The target was a bacterial phosphoribosyltransferase.

Target sequence: MFYNREDAGQQLAHSLKKYQNKNAIILAVPRGGVPIGKVVAKTLGLPLDIILTKKIGHPGNKEYAIGAVGLDGSYFTKEVDMIPEVYIEQEVENVRAALRHRYEQYMHKKTPLNLHNKTVIIVDDGIATGSTLLATIKIARKKGASSVIIAAPVAPPQAIKKLADAADEVVCLETHPDFNAVGQYYRHFDQVSDEEVSAMLND

Starting minibinder: MAELVLRNLDDEEFDRAVRVIERVLKENGVESPSLIVGKKGGKYDIELILPYQRNLSDEDLEEIIEEIRRELQ

Modelled complex:
């Protein structure tokens, strides 16, 4: 049981001590990952950025993911070959524009850090299914990351297995086979506002 | 501090290892473990790290690691 995200971040930083002063970048997943990523980055003396990813759904069933888009880079499953190219092009453009707007909202005038040949440590406040983080790993590799680490205070074993297929390592503090929701493992798990995210990233 | 390294686990061995680890650590009141998981050649590796515990000595932590190892045999 973590007291709050800052407490979890302090504990997570301890588990990531081998990356202290390495060629590495902390990428926090907004919004809940930002308070944790900030603590980790400060503790390890590593640069901090955010990573934004959105899955793209099948036109006939939006819950069925056919790919994902980041600020730069994208990937698609084989099913995309059977989908009209105009749908894909429009979805990518719309999603990327929205992600770029969110990045500017949080980061103001800052530009994204260059991931080329970096160890990238992607931090979230917990992992439920891992499907969005799986997409995020693939986007980070497309952006040139040489190594991709997933770090979260809590995750179920099935999510750890899924992410281990794509990441170089998955670092977790607590794993629970009977996992229901991330917030169950925090005493205080308030929603993190956009204003709080922006303040943490620009202080 | 104590460590356990498990290598070349298939899916079923991974699930069992995590279940045993979770149970034994809970029974012994271990706080803030670190679980590091990688996959290579279709098999899983697990590294479990037990950091300094206020109420458990290094010898206690090593005994806990040995309990886990014994149960996984």
């Amino acid at each position: 049981m973590f007291y709050n995200r800052e407490d979890a971040g302090q504990q997570l930083a301890h588990s990531l001590k081998k990356y202290q002063n390495k060629n590495a970048i902390i990428l926090a997943v907004p919004r809940g990952g930002v308070p944790i990523g900030k603590v980790v980055a400060k503790t390890l003396g590593l640069p901090l950025d955010i990573i934004l990813t959105k899955k793209i759904g099948h036109p006939g069933n939006k819950e069925y993911a056919i790919g994902a888009v980041g600020l730069d880079g994208s990937y698609f499953t084989k099913e995309v070959d059977m989908i009209p190219e105009v749908y894909i092009e429009q979805e990518v453009e719309n999603v990327r524009a929205a992600l770029r707007h969110r990045y500017e909202q949080y980061m103001h005038k800052k530009t994204p850090l260059n991931l080329h040949n970096k160890t990238v440590i992607i931090v979230d406040d917990g992992i439920a299914t891992g499907s969005t983080l799986l997409a995020t790993i693939k986007i980070a590799r497309k952006k040139g990351a040489s190594s991709v680490i997933i770090a979260a205070p809590v995750a179920p074993p099935q999510a750890i297995k899924k992410l281990a297929d794509a990441a170089d390592e998955v670092v977790c503090l607590e794993t629970h086979p009977d996992f229901n929701a991330v917030g169950q493992y925090y005493r205080h798990f308030d929603q993190v506002s956009d204003e709080e995210v922006s303040a943490m990233l620009n202080d | 501090m104590a460590e356990l390294v498990l290598r070349n686990l298939d899916d079923e061995e991974f699930d069992r290892a995590v279940r045993v680890i979770e149970r034994v650590l809970k029974e012994n009141g271990v706080e803030s473990p670190s679980l590091i998981v990688g996959k290579k050649g279709g098999k899983y590796d697990i590294e479990l790290i037990l950091p300094y515990q206020r109420n458990l000595s290094d010898e206690d932590l090593e005994e806990i690691i040995e309990e886990i190892r014994r149960e996984l045999q």

Nothing here was measured in an experiment: the structures and the effects on binding are all computational predictions.

The first candidate, V37→L in the binder's second strand, appeared to impair predicted binding severely. The valine had rested against target I160 and made a backbone hydrogen bond with target V170. With leucine, the binder could not be placed reliably, so we can only infer that the longer side chain fitted poorly. The starting design remained the parent, the best design so far.

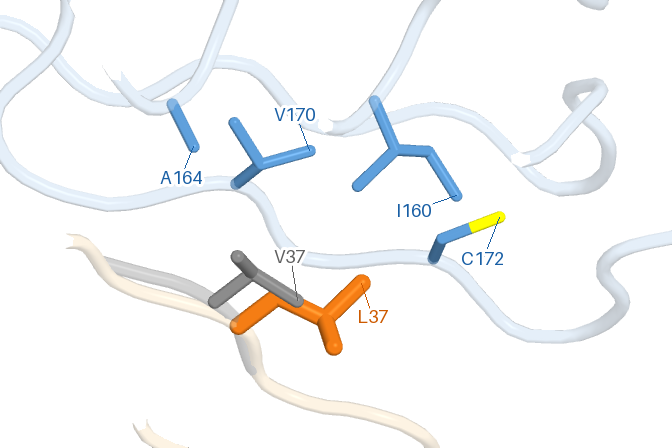
V37→L near target I160, A164, V170 and C172, with the old side chain in gray, the new one in orange and target residues in blue. The close-ups each come from a single predicted structure, whose polar contacts are dashed; some don't hold up in repeat predictions, and the text doesn't count them.

Our model suggested that L35→N, on the same strand, made little difference to recognition of the target. Asparagine kept the backbone hydrogen bond to target C172, added one to the backbone of L173 and lay against T175. These extra contacts brought no clear gain, and leucine stayed.

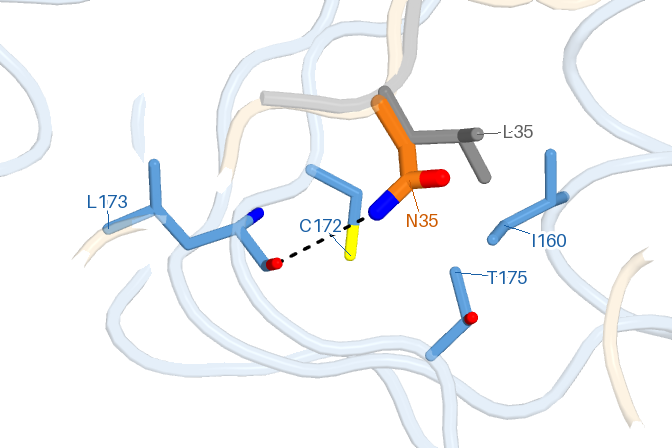
L35→N with target I160, C172, L173 and T175.

E22→F, in the binder's first helix, was expected to weaken the complex. Glutamate had leaned on target P177, whereas phenylalanine met T175, and binder K39 lost touch with target A164. Despite new contacts elsewhere, the bulky ring may have sat awkwardly against this target loop. It was not kept.

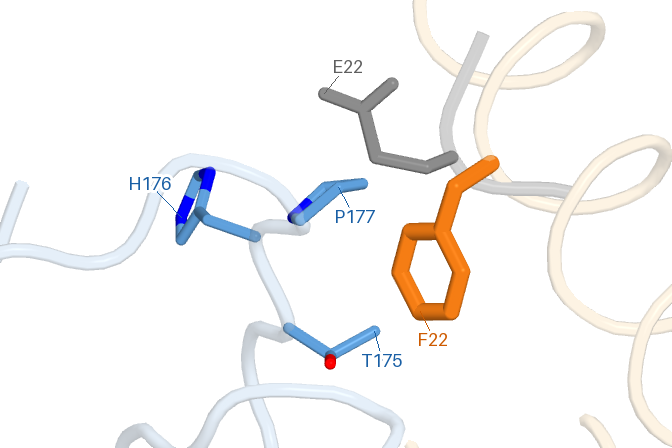
E22→F beside target T175, H176 and P177.

Next came G38→R, in the second strand, and the predicted hold on the target became much tighter. Glycine had only grazed target A164 and D168. Arginine lay along target E169 and formed a salt bridge with it, which apparently outweighed having the positive charge of target K18 nearby. This candidate became the parent.

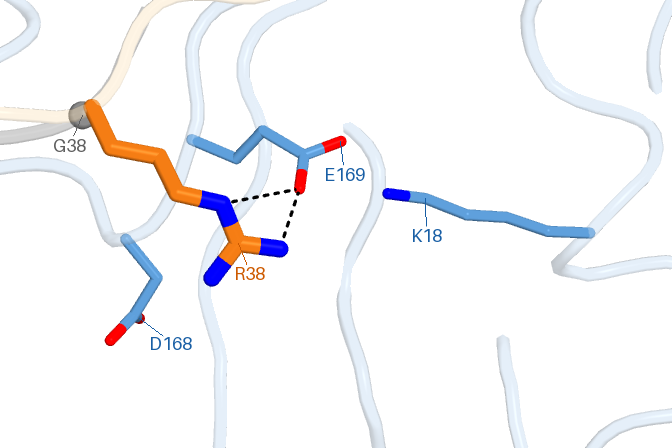
G38→R with target K18, D168 and E169.

P33→V together with L35→A appeared highly detrimental to computed binding. In the loop before the second strand, valine, like proline, hardly reached the target. Alanine kept the backbone bond to target C172 but lost the contact that leucine made with T175 in this parent. Lost packing was a plausible cause, though the two mutations could not be separated. Both were dropped.

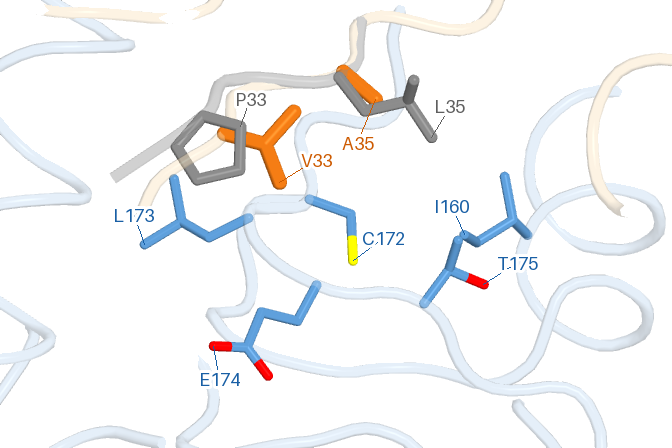
P33→V and L35→A with target I160, C172, L173, E174 and T175.

P33→K on its own appeared to improve predicted binding. Where proline had skimmed target C172 and L173, the long, positive lysine reached E174 and made a salt bridge. That probably more than paid for a lost hydrogen bond between binder S32 and target Q11. The new parent carried both K33 and R38.

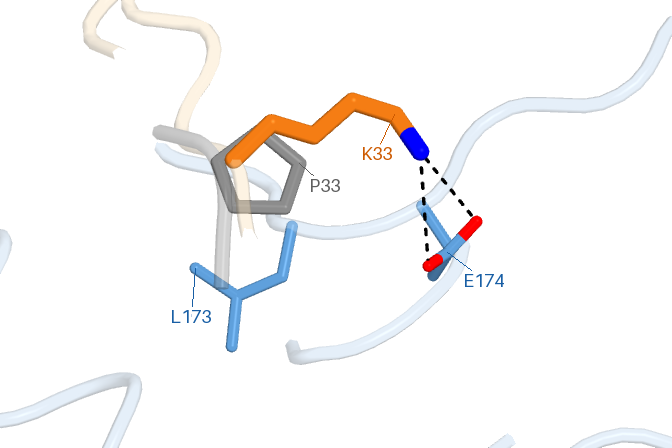
P33→K next to target L173 and E174.

The model suggested that S34→T, in the second strand, left recognition about the same. Threonine, which also has a hydroxyl, preserved serine's hydrogen bond to target S15 and added some packing against that residue. The parent kept its serine.

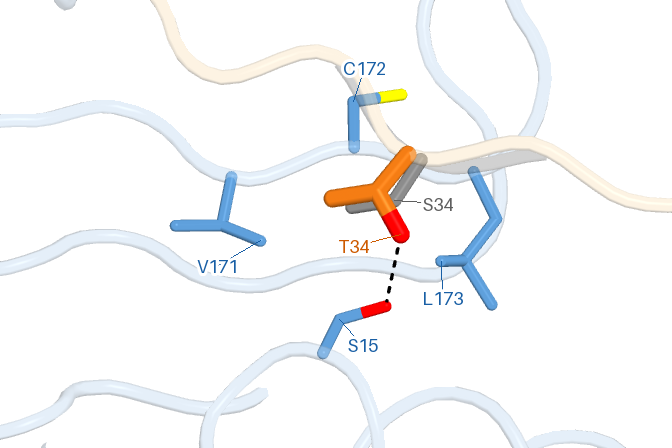
S34→T with target S15, V171, C172 and L173.

S34→K was expected to weaken the complex greatly. Lysine gave up the hydrogen bond to target S15 and lay against L173 instead. The salt bridges from binder K33 to target E174 and from binder D11 to target K161 also disappeared. Taken with the threonine result, this suggested a site suited to a small hydroxyl side chain, and lysine was discarded.

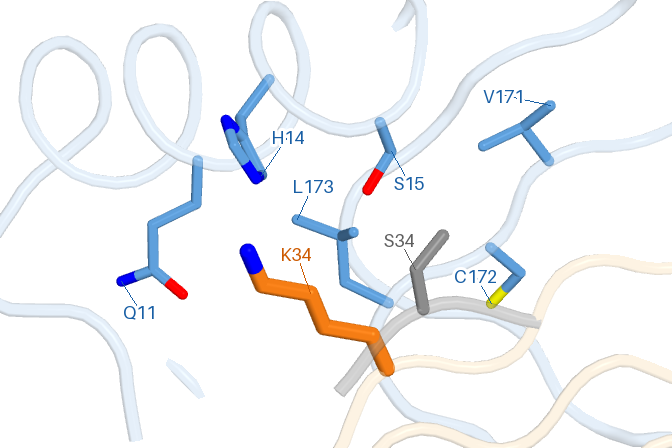
S34→K among target Q11, H14, S15, V171, C172 and L173.

With E22→H and K33→M together, the predicted hold was neither tighter nor looser. In the parent, binder E22 touched target T175 and sat near the like charge of E174. Histidine removed that charge pairing and met target H176 and P177, while methionine traded lysine's salt bridge for contact with target L173. A gain may have offset a loss, but the pair could not show that. The parent stood.

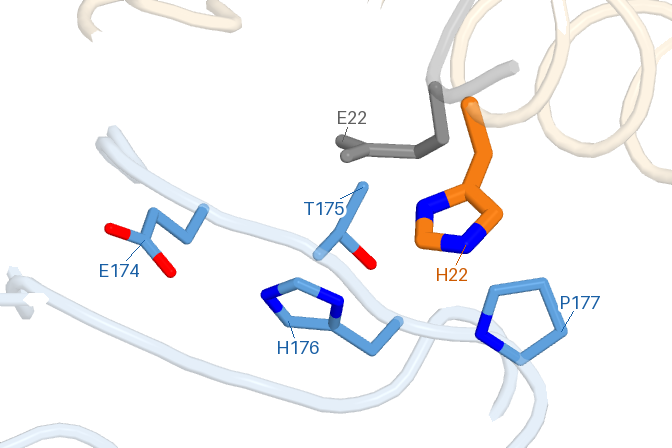
E22→H with target E174, T175, H176 and P177.

R38→W appeared very detrimental to modelled binding. Tryptophan still lay against target E169 but could not form the salt bridge. Since both glycine and tryptophan fared far worse than arginine, the charge seemed to matter more than simply filling the space. Arginine stayed.

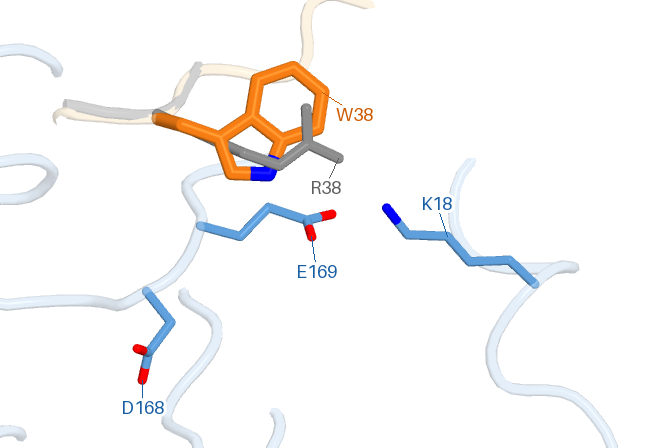
R38→W with target K18, D168 and E169.

L35→K appeared to impair predicted binding sharply. Lysine kept both the backbone bond to target C172 and the contact with T175, and binder P51 even gained contact with target H14, so the contacts did not explain the drop. Because neutral asparagine had been tolerated, an unpaired charge was one possible cause. Lysine was not adopted.

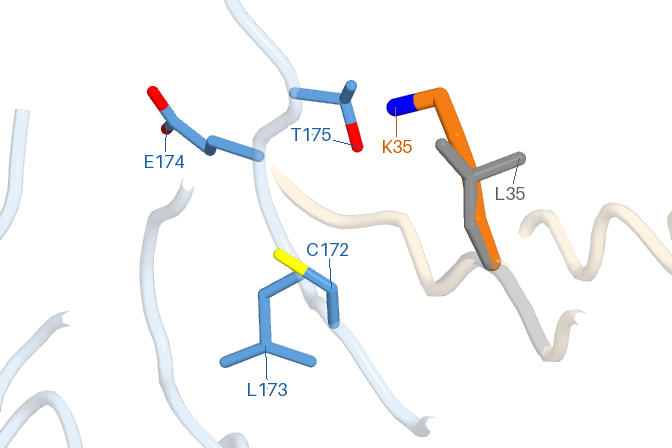
L35→K with target C172, L173, E174 and T175.

Our model suggested that E22→V combined with L35→I enhanced recognition. Valine removed the negative charge near target E174 and nestled against T175 and P177. Isoleucine, a branched residue well suited to strands, kept the backbone bond to target C172 and shifted its side-chain contact from T175 to C172. Neither mutation could take the credit alone, and both passed into the new parent.

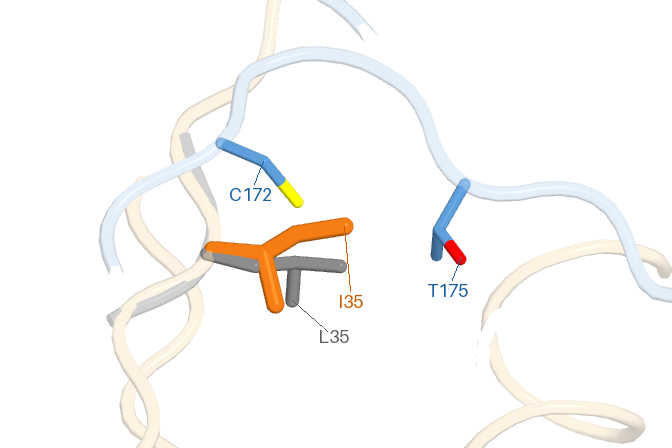
L35→I beside target C172 and T175.

F14→V, in the first helix, was expected to weaken the complex substantially. Valine still touched target K161, as phenylalanine had, but binder V22 lost contact with target P177. The large ring may have covered the lysine's hydrocarbon stem better, or helped seat the helix. Phenylalanine was retained.

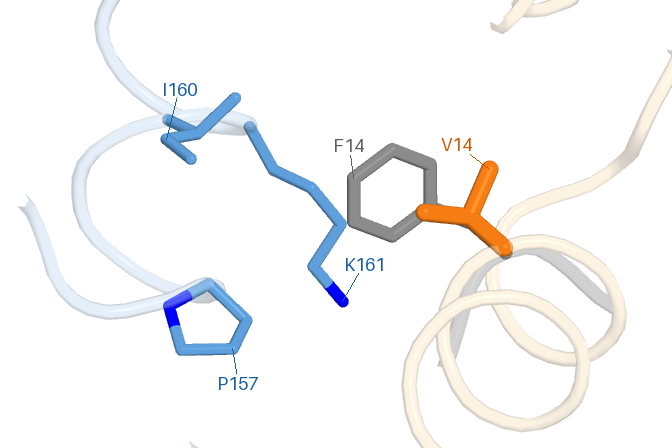
F14→V with target P157, I160 and K161.

After V22→S, the computed hold was essentially unchanged. Serine exchanged valine's packing against target T175 and P177 for a hydrogen bond to H176, and binder R19 picked up contact with P177. The position seemed to accept a small residue whether polar or nonpolar. Valine remained in the parent.

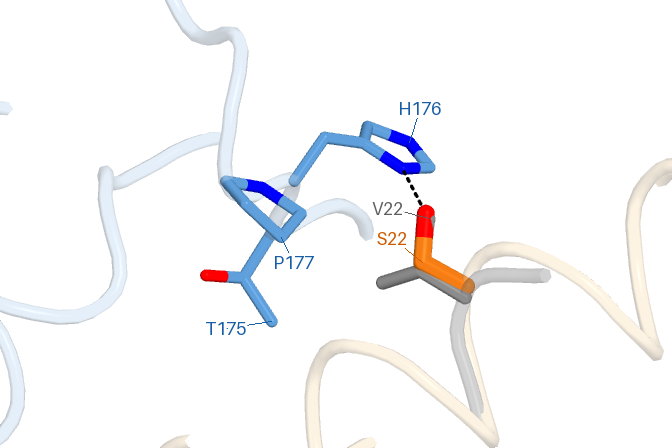
V22→S beside target T175, H176 and P177.

Y44→Q, in the binder's third strand, appeared strongly detrimental to predicted binding. Glutamine touched target K161 just as tyrosine had, but the salt bridge from binder D11 to that lysine was lost. Perhaps the flat ring had helped hold K161 in position for its partners. Tyrosine stayed.

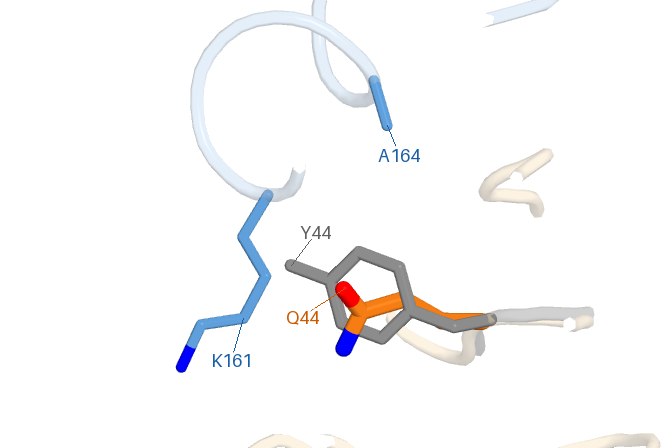
Y44→Q with target K161 and A164.

E31→D, in the loop before the second strand, appeared to have no real effect on modelled binding. Both acids had only marginal contact with target E174. Binder V22 lost its contact with target T175 at no evident cost, and the parent was unchanged.

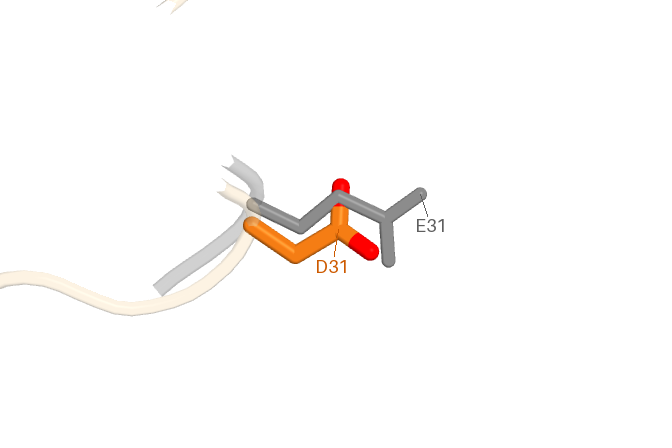
E31→D, with no target residue close enough to be drawn.

The model suggested that D15→P with R38→E greatly hindered recognition. Proline, which tends to disrupt helices, gave up aspartate's salt bridge to target K161 and made no lasting contact. Glutamate lost arginine's bridge to target E169 and only brushed D168, bringing negative charge to an acidic patch. Either mutation could have done the damage, and neither was kept.

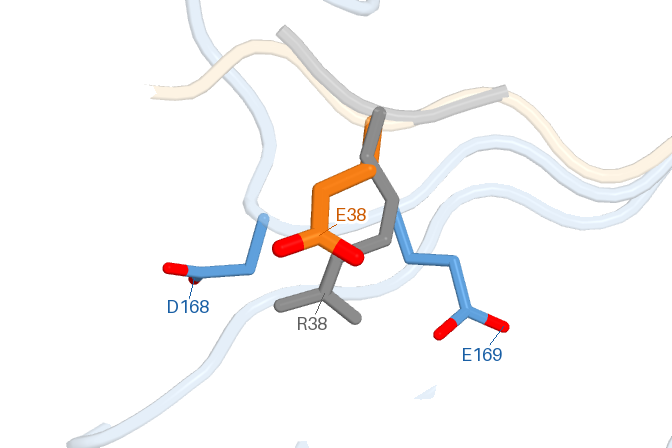
R38→E near target D168 and E169.

E31→K was expected to leave the complex about as stable as before. Lysine might have paired with target E174, but it stayed at the fringe, just as glutamate had. An opposite charge evidently offered little without a close approach, and the parent stood.

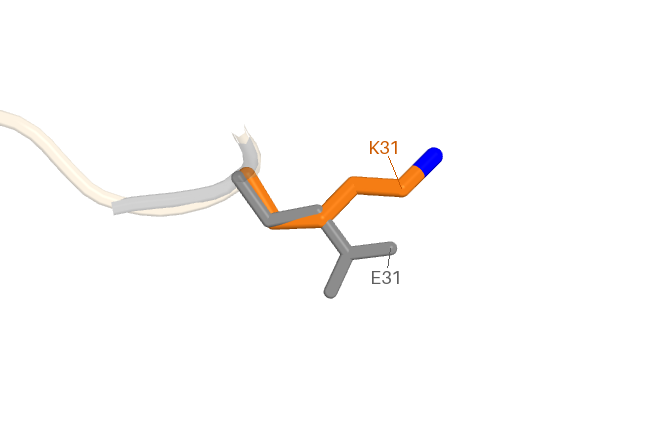
E31→K, with no target residue near enough to be shown.

The best design overall therefore carried E22→V, P33→K, L35→I and G38→R. It was predicted to bind far better than the starting design, with a confidently modelled interface.

Final sequence: MAELVLRNLDDEEFDRAVRVIVRVLKENGVESKSIIVRKKGGKYDIELILPYQRNLSDEDLEEIIEEIRRELQ

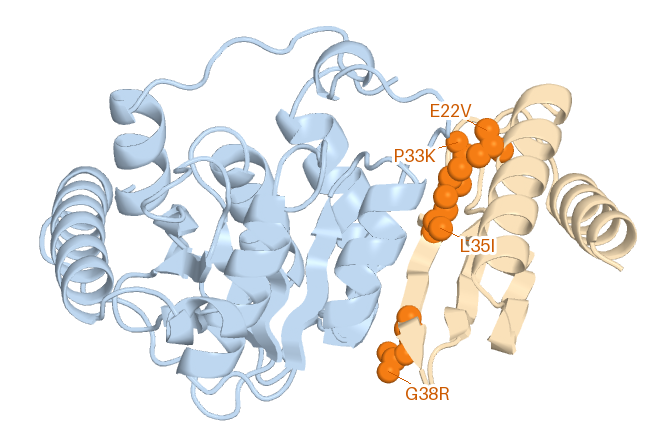
The whole final complex, with the target in pale blue, the binder in pale orange and the side chains that differ from the start as orange spheres.

So what did this target want from a binder? The predictions favored a strand paired with the target's own, through backbone hydrogen bonds from binder positions 35 and 37 to target C172 and V170. They favored valine over leucine at 37, against target I160, and an uncharged, medium-sized residue at 35, where isoleucine, leucine and asparagine all served. At 34, they favored serine or threonine for the hydrogen bond to target S15.

Along and beside that strand, they favored positive side chains able to reach the target's acids: above all arginine at binder position 38 for E169, then lysine at 33 for E174. Binder K39, which paired with target D165, was never varied, nor were I36 and V18, which supplied packing. Around target K161, the predictions favored aromatic rings at binder positions 14 and 44, accompanied by salt bridges from D11 and D15, whose separate contributions were not isolated. Binder position 22 accepted a small valine or serine, and charge at 31 mattered little.

What the predictions argued against was lysine at binder position 34 or 35, leucine at 37, phenylalanine at 22, giving up the positive charge at 38, and replacing either aromatic ring beside target K161 with a smaller side chain.